Engineer: The target is a transcriptional repressor from Psychrobacillus soli, possibly just one domain of it: MSMMLQDRMNEISQVVIKKGYKMTVQRKITVQIFLEHPNGHLSSKEVYFLAKVKYPDVGIATIYRNLDLLTKIHIIEKTNFGNRLSFFDLCNEK

The starting binder is a nanobody, numbered sequentially rather than by an antibody scheme: DVQLVESGGGLVQPGGSLRLSCAASESIFSGSNMAWYRQGPGEQRELVAVIITDGRSNYADSVKGRFTISRDNAKNMVYLLMSNLRPEDTAVYYCNRVGGGPWGQGTQVTVSS

This is the structural model for those sequences.
Amino acid sequence: MSMMLQDRMNEISQVVIKKGYKMTVQRKITVQIFLEHPNGHLSSKEVYFLAKVKYPDVGIATIYRNLDLLTKIHIIEKTNFGNRLSFFDLCNEK
Amino acid sequence: DVQLVESGGGLVQPGGSLRLSCAASESIFSGSNMAWYRQGPGEQRELVAVIITDGRSNYADSVKGRFTISRDNAKNMVYLLMSNLRPEDTAVYYCNRVGGGPWGQGTQVTVSS
């Protein structure tokens, strides 16, 4: 991970901790996936498949909980298209 | 401009094998994690396999042990070797970078006796 991406990871980690949550390994991996795909509209399944490459024991429920958490604290944004299509993007820095 | 060309599909008997190829433009392929997706009749497009830039891969449970994804970074190619094919593998197969973009026409795989 580049020095610029590491700085963004540290900033995001500080936000997560300030909101009262632990920055677990699985949560770090979830954030890393978004940092590595800044222009991609990632589905929850795409995030899960990529996470399994990095951490083979991760469960789908853990990924979904991390997506929900990161959305709630405004690290990522969820966009809904119809009943079954949701995509996630890294929020723009302010 | 043609960004993704899938090929290698066809009609095959159950238990047979096929090798799919994907020629991707440099703009899609370079630095990207790549994937194969498939869409069966009346179904949504589903993720089949991913391969990250360093060559590690992951698969949908339904194809694990039967399909192998690979990449040739020098040629901007992605491959899907399909073995022990089943009728439920019948679909149009698409490649793309993870996170999507323009789609190719796909390549039809039909598994029928």

Where do they meet?

Analyst: Mainly along a target helix carrying E46, F49, L50 and V53, and a nearby loop around H37 and H41. The nanobody approaches with its three CDR loops and part of its framework. All structures and outcomes here are computed, and none is confirmed by experiment.

Engineer: What happens with N33->R + V98->I, in CDR1 and CDR3?

Analyst: The pair ranks far lower, and no reliable pose emerges. Binder N33 originally hydrogen-bonds to target H37 and rests on L50, while binder V98 lies against target E46 and L50. Both replacements are larger, so crowding is plausible.

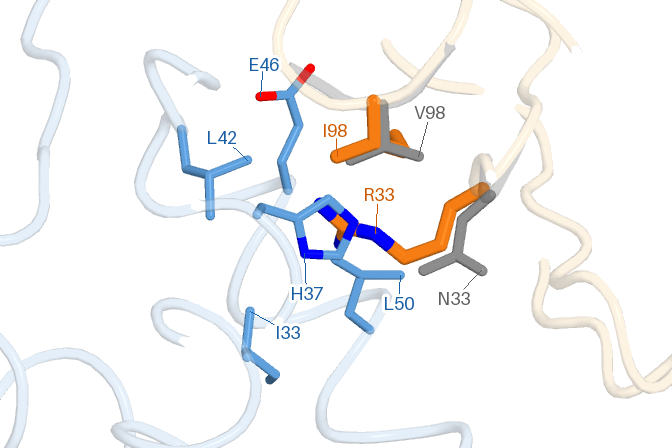
N33->R + V98->I laid onto the earlier pose near target H37, E46 and L50, with old side chains gray, new ones orange and target residues blue. Throughout, dashed lines are the polar contacts of just the one model drawn; the description keeps to bonds found in a majority of the models.

Engineer: And I52->T + G99->S, in CDR2 and CDR3?

Analyst: They are predicted to impair binding severely, leaving the placement uncertain. Threonine puts a hydroxyl where isoleucine meets the nonpolar target V53, and serine adds a side chain where glycine skims the target's H41 loop. Either could be responsible.

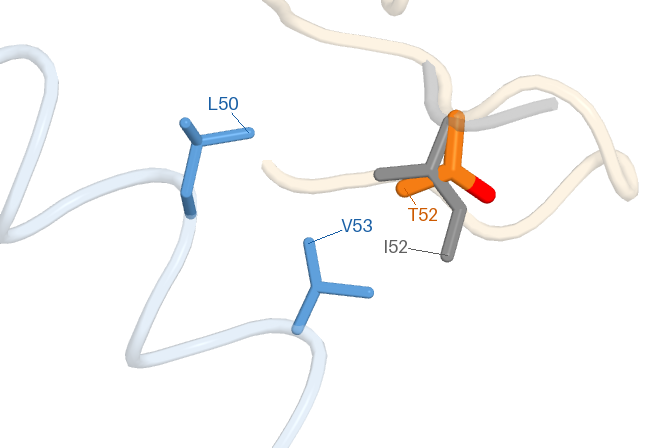
I52->T laid onto the earlier pose beside target L50 and V53.

Engineer: How does N33->L + I52->K fare?

Analyst: It also ranks far lower, without a dependable pose. Leucine cannot hydrogen-bond to target H37, and lysine brings a charge to the hydrophobic contact with target V53.

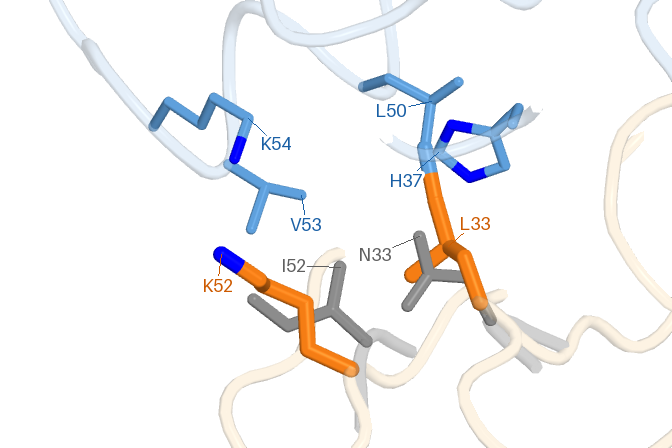
N33->L + I52->K with target H37, L50, V53 and K54.

Engineer: What about N33->D alone?

Analyst: It is predicted to improve binding and becomes the baseline. Aspartate keeps the contacts with target H37 and L50, despite sitting near the like-charged E36. Its carboxylate may be a better hydrogen-bond acceptor for the histidine. Elsewhere, binder N58 gains contact with target K52, and binder G99 forms a backbone-to-backbone hydrogen bond with target H41.

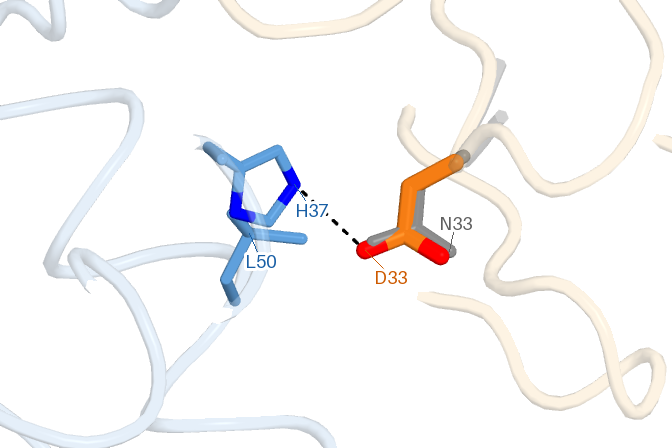
N33->D beside target H37 and L50.

Engineer: What does R56->Y do in CDR2?

Analyst: It ranks far below the baseline. Tyrosine still leans on target V53, but binder N58 loses target K52 and binder V98 loses target L50. Trading a flexible, charged chain for a rigid ring may shift how the nanobody sits.

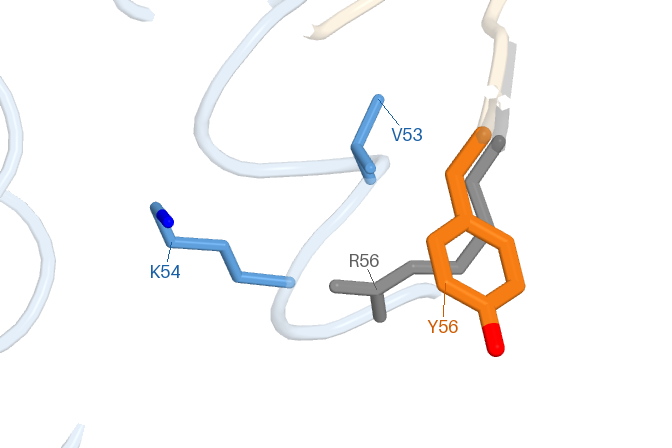
R56->Y beside target V53 and K54.

Engineer: Next is D33->N + N58->V.

Analyst: That round ranks lower. Binder N33 retains target H37 and L50. Valine gives up the hydrogen bond from binder N58 to the backbone of target F49 and instead nestles against F49, K52 and V53, while binder A60 loses F49. The two substitutions cannot be separated here.

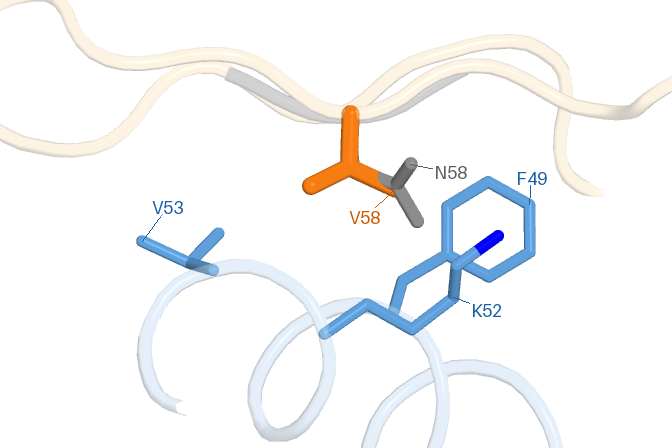
N58->V among target F49, K52 and V53.

Engineer: What comes of S32->N + I52->V?

Analyst: Together they are predicted to improve binding, and both are carried forward. Binder position 32, in CDR1, has no consistent target contact before or after. Valine keeps isoleucine's contact with target V53 with one carbon fewer. It may fit more comfortably, though the contacts themselves show no reason for the gain.

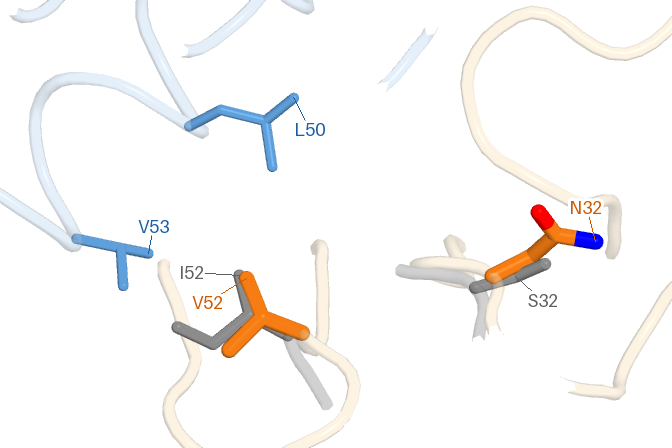
S32->N + I52->V, with target L50 and V53.

Engineer: And D33->N + Y59->F?

Analyst: The design ranks far lower and has no trustworthy pose. It loses the charge facing target H37 and the hydroxyl of a CDR2 tyrosine that only grazes target F49.

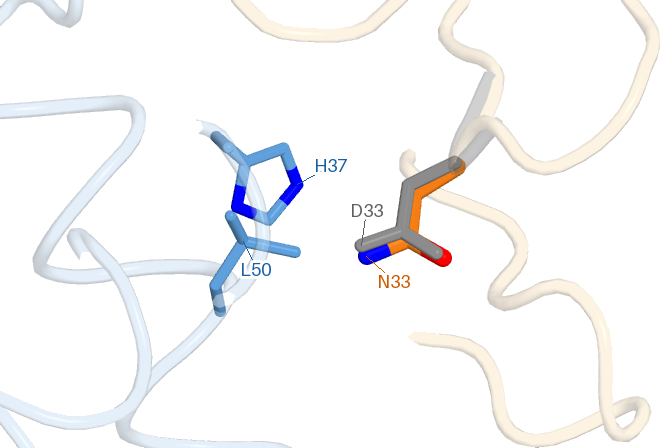
D33->N laid onto the earlier pose near target H37 and L50.

Engineer: How about D33->E + S57->L?

Analyst: This is predicted to impair binding sharply. Glutamate preserves the contacts with target H37 and L50 but comes near the negative E36. Leucine, like serine, hardly reaches target V53. Binder L47, A60 and V98 lose target K45, F49 and H37 respectively, so the longer side chains may be nudging the interface out of register.

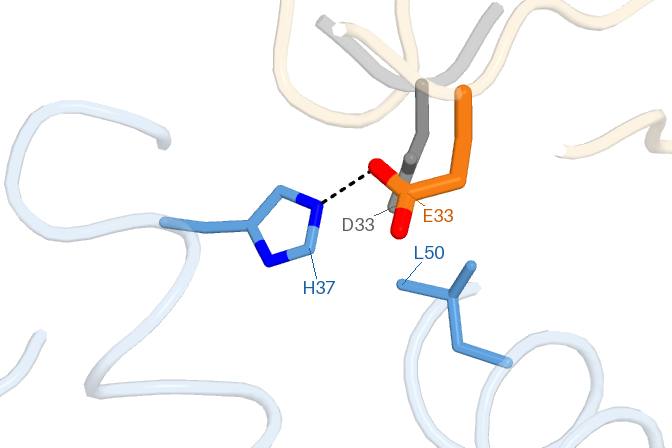
D33->E beside target H37 and L50.

Engineer: What follows from V98->H + G99->F?

Analyst: It ranks far lower, with no convincing placement. In the baseline, binder V98 fits against target H37, E46 and L50, and binder G99 bonds to the H41 backbone. Two rings probably overfill that close approach.

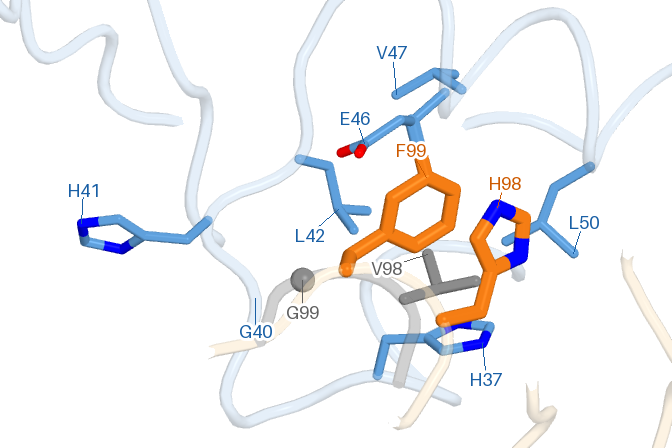
V98->H + G99->F near target H37, H41, E46 and L50.

Engineer: And D33->L + Y59->H?

Analyst: A large drop in rank follows, and the pose becomes unreliable. Leucine removes the hydrogen-bond partner for target H37. Histidine alters a position at the edge of target F49, with an effect that cannot be told apart.

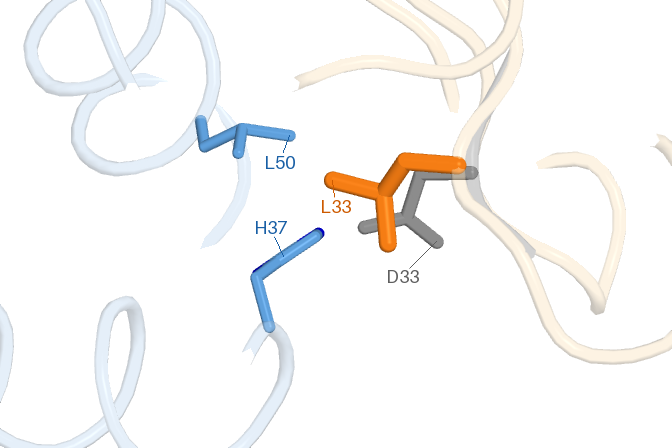
D33->L laid onto the earlier pose near target H37 and L50.

Engineer: What does D33->N do by itself?

Analyst: It is predicted to impair binding greatly, and no firm pose survives. The two side chains are almost the same size, which suggests that the charge facing target H37 matters. Asparagine supports a pose in the starting design, so the penalty seems to depend on the surrounding sequence.

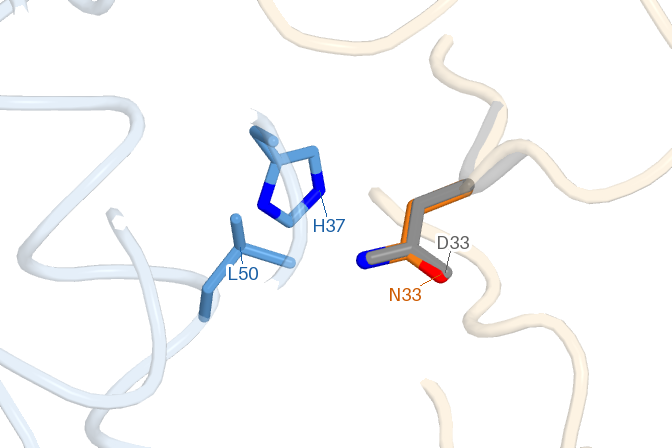
The single substitution D33->N laid onto the earlier pose near target H37 and L50.

Engineer: What about D33->Y + N58->Y?

Analyst: The pair ranks far lower, with its position on the target unresolved. Bulky rings replace two short side chains that hydrogen-bond to target H37 and the F49 backbone, and they may not fit.

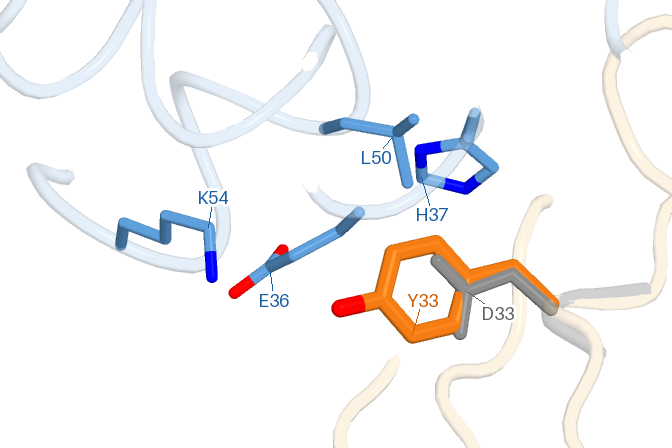
D33->Y laid onto the earlier pose among target E36, H37, L50 and K54.

Engineer: How does N58->V + Y59->M turn out?

Analyst: It ranks higher and becomes the baseline. Valine again exchanges a hydrogen bond for packing against target F49, K52 and V53, while methionine, like tyrosine, just brushes F49. A nonpolar side chain plausibly suits that patch. However, valine also appears in a lower-ranked pair with D33->N, and neither substitution in this round appears alone.

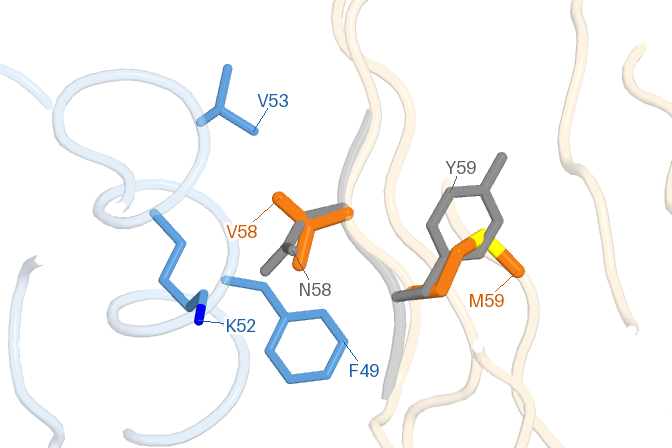
N58->V + Y59->M with target F49, K52 and V53.

Engineer: Now D33->L + V50->N?

Analyst: They are predicted to impair binding heavily, and the pose is no longer credible. Leucine forfeits the bond to target H37, while asparagine puts a polar amide where CDR2's V50 meets the ring of target F49. Both look chemically mismatched.

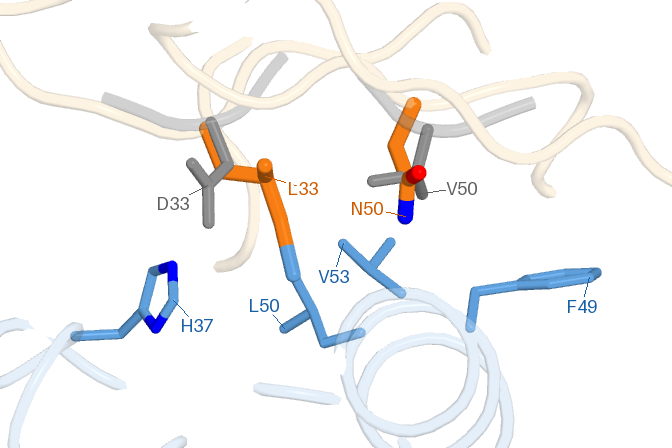
D33->L + V50->N laid onto the earlier pose near target H37, F49, L50 and V53.

Engineer: And V58->T + G99->R?

Analyst: That design ranks far lower. Threonine keeps valine's contacts with target F49, K52 and V53, though it is more polar. Arginine presses against target G40 and H41, but glycine's backbone hydrogen bond is gone, and binder L47 loses target K45. A side chain at binder position 99 may hold the two backbones apart.

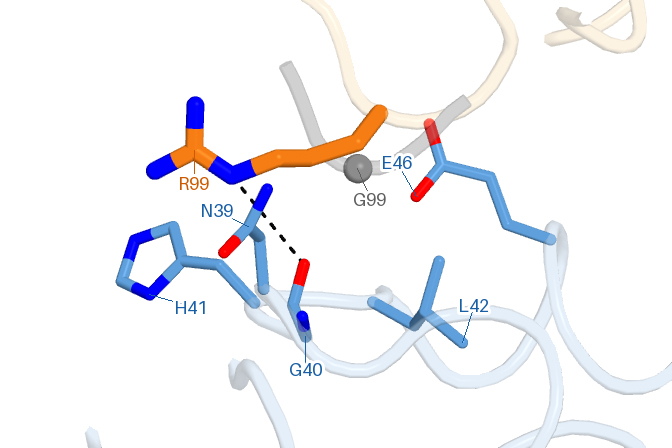
G99->R near target G40, H41, L42 and E46.

Engineer: What does V52->I show?

Analyst: It is predicted to impair binding. Isoleucine still touches target V53, but binder Q44 loses a hydrogen bond to the backbone of target N83. This isolates a preference for valine in the baseline, perhaps because the extra carbon tilts the nanobody.

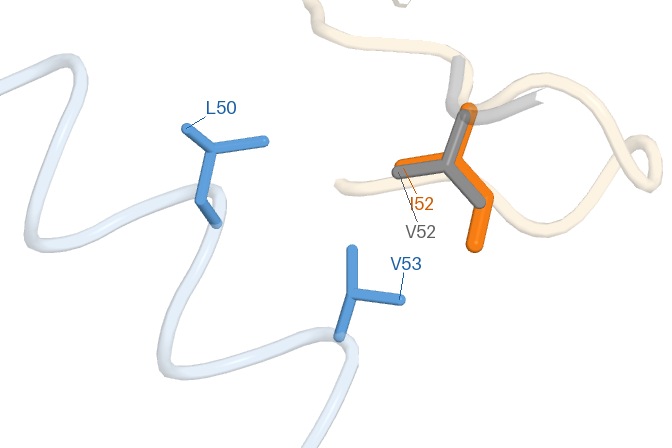
V52->I beside target L50 and V53.

Engineer: What about V52->W + V58->Q?

Analyst: The result ranks far lower and lacks a secure pose. Tryptophan is probably too large beside target V53, and glutamine is long and polar for the patch around target F49, though either could dominate.

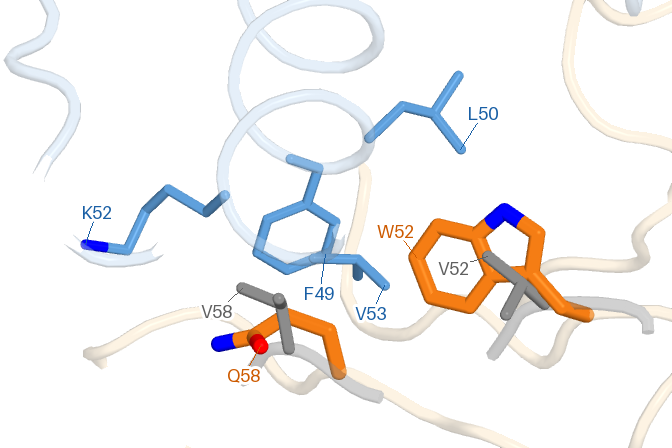
V52->W + V58->Q with target F49, L50, K52 and V53.

Engineer: And V98->N?

Analyst: On its own it is predicted to impair binding drastically, with no reliable placement. Binder V98 rests against target E46 in the baseline. Asparagine is similar in size, so the loss of a nonpolar, branched side chain is the likelier cause.

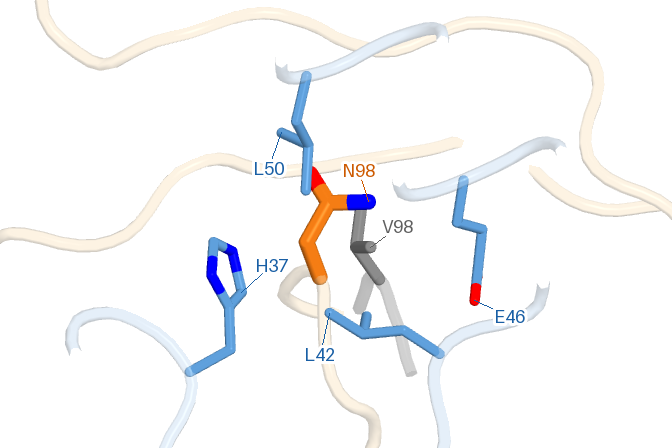
V98->N laid onto the earlier pose among target H37, L42, E46 and L50.

Engineer: Which design is best overall?

Analyst: The one carrying S32->N + N33->D + I52->V + N58->V + Y59->M. It ranks far higher than the start, and its interface is predicted with confidence: DVQLVESGGGLVQPGGSLRLSCAASESIFSGNDMAWYRQGPGEQRELVAVIVTDGRSVMADSVKGRFTISRDNAKNMVYLLMSNLRPEDTAVYYCNRVGGGPWGQGTQVTVSS

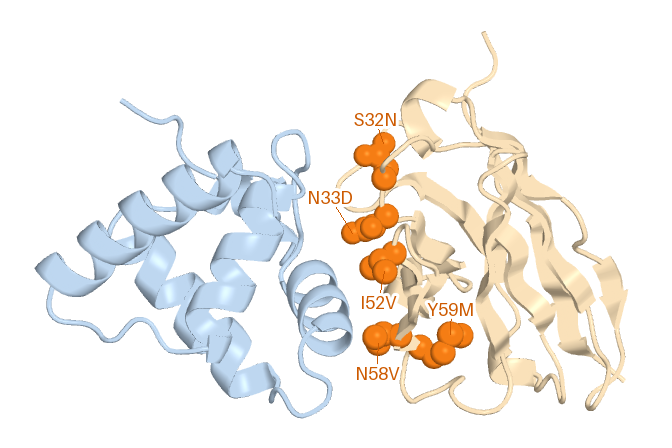
The whole final complex, with the target pale blue, the binder pale orange and side chains that differ from the start as orange spheres.

Engineer: So what does this target want from a binder?

Analyst: The predictions favor compact nonpolar side chains along its helix: valines at binder positions 50, 52 and 58 over target F49 and V53, and at 98 against target E46. They favor aspartate at binder 33 facing target H37, and arginine over tyrosine at binder 56. Binder G99 supplies a backbone bond to target H41. In the framework, Y37 and Q44 hydrogen-bond to target E46 and N83, while L47 and A60 cover target F49, although no round varies those four.

The predictions argue against neutralizing binder D33, making V98 polar or enlarging V52. Less certainly, because the evidence comes from paired substitutions, they also disfavor a side chain at binder 99 and bulky or polar replacements for the CDR2 valines.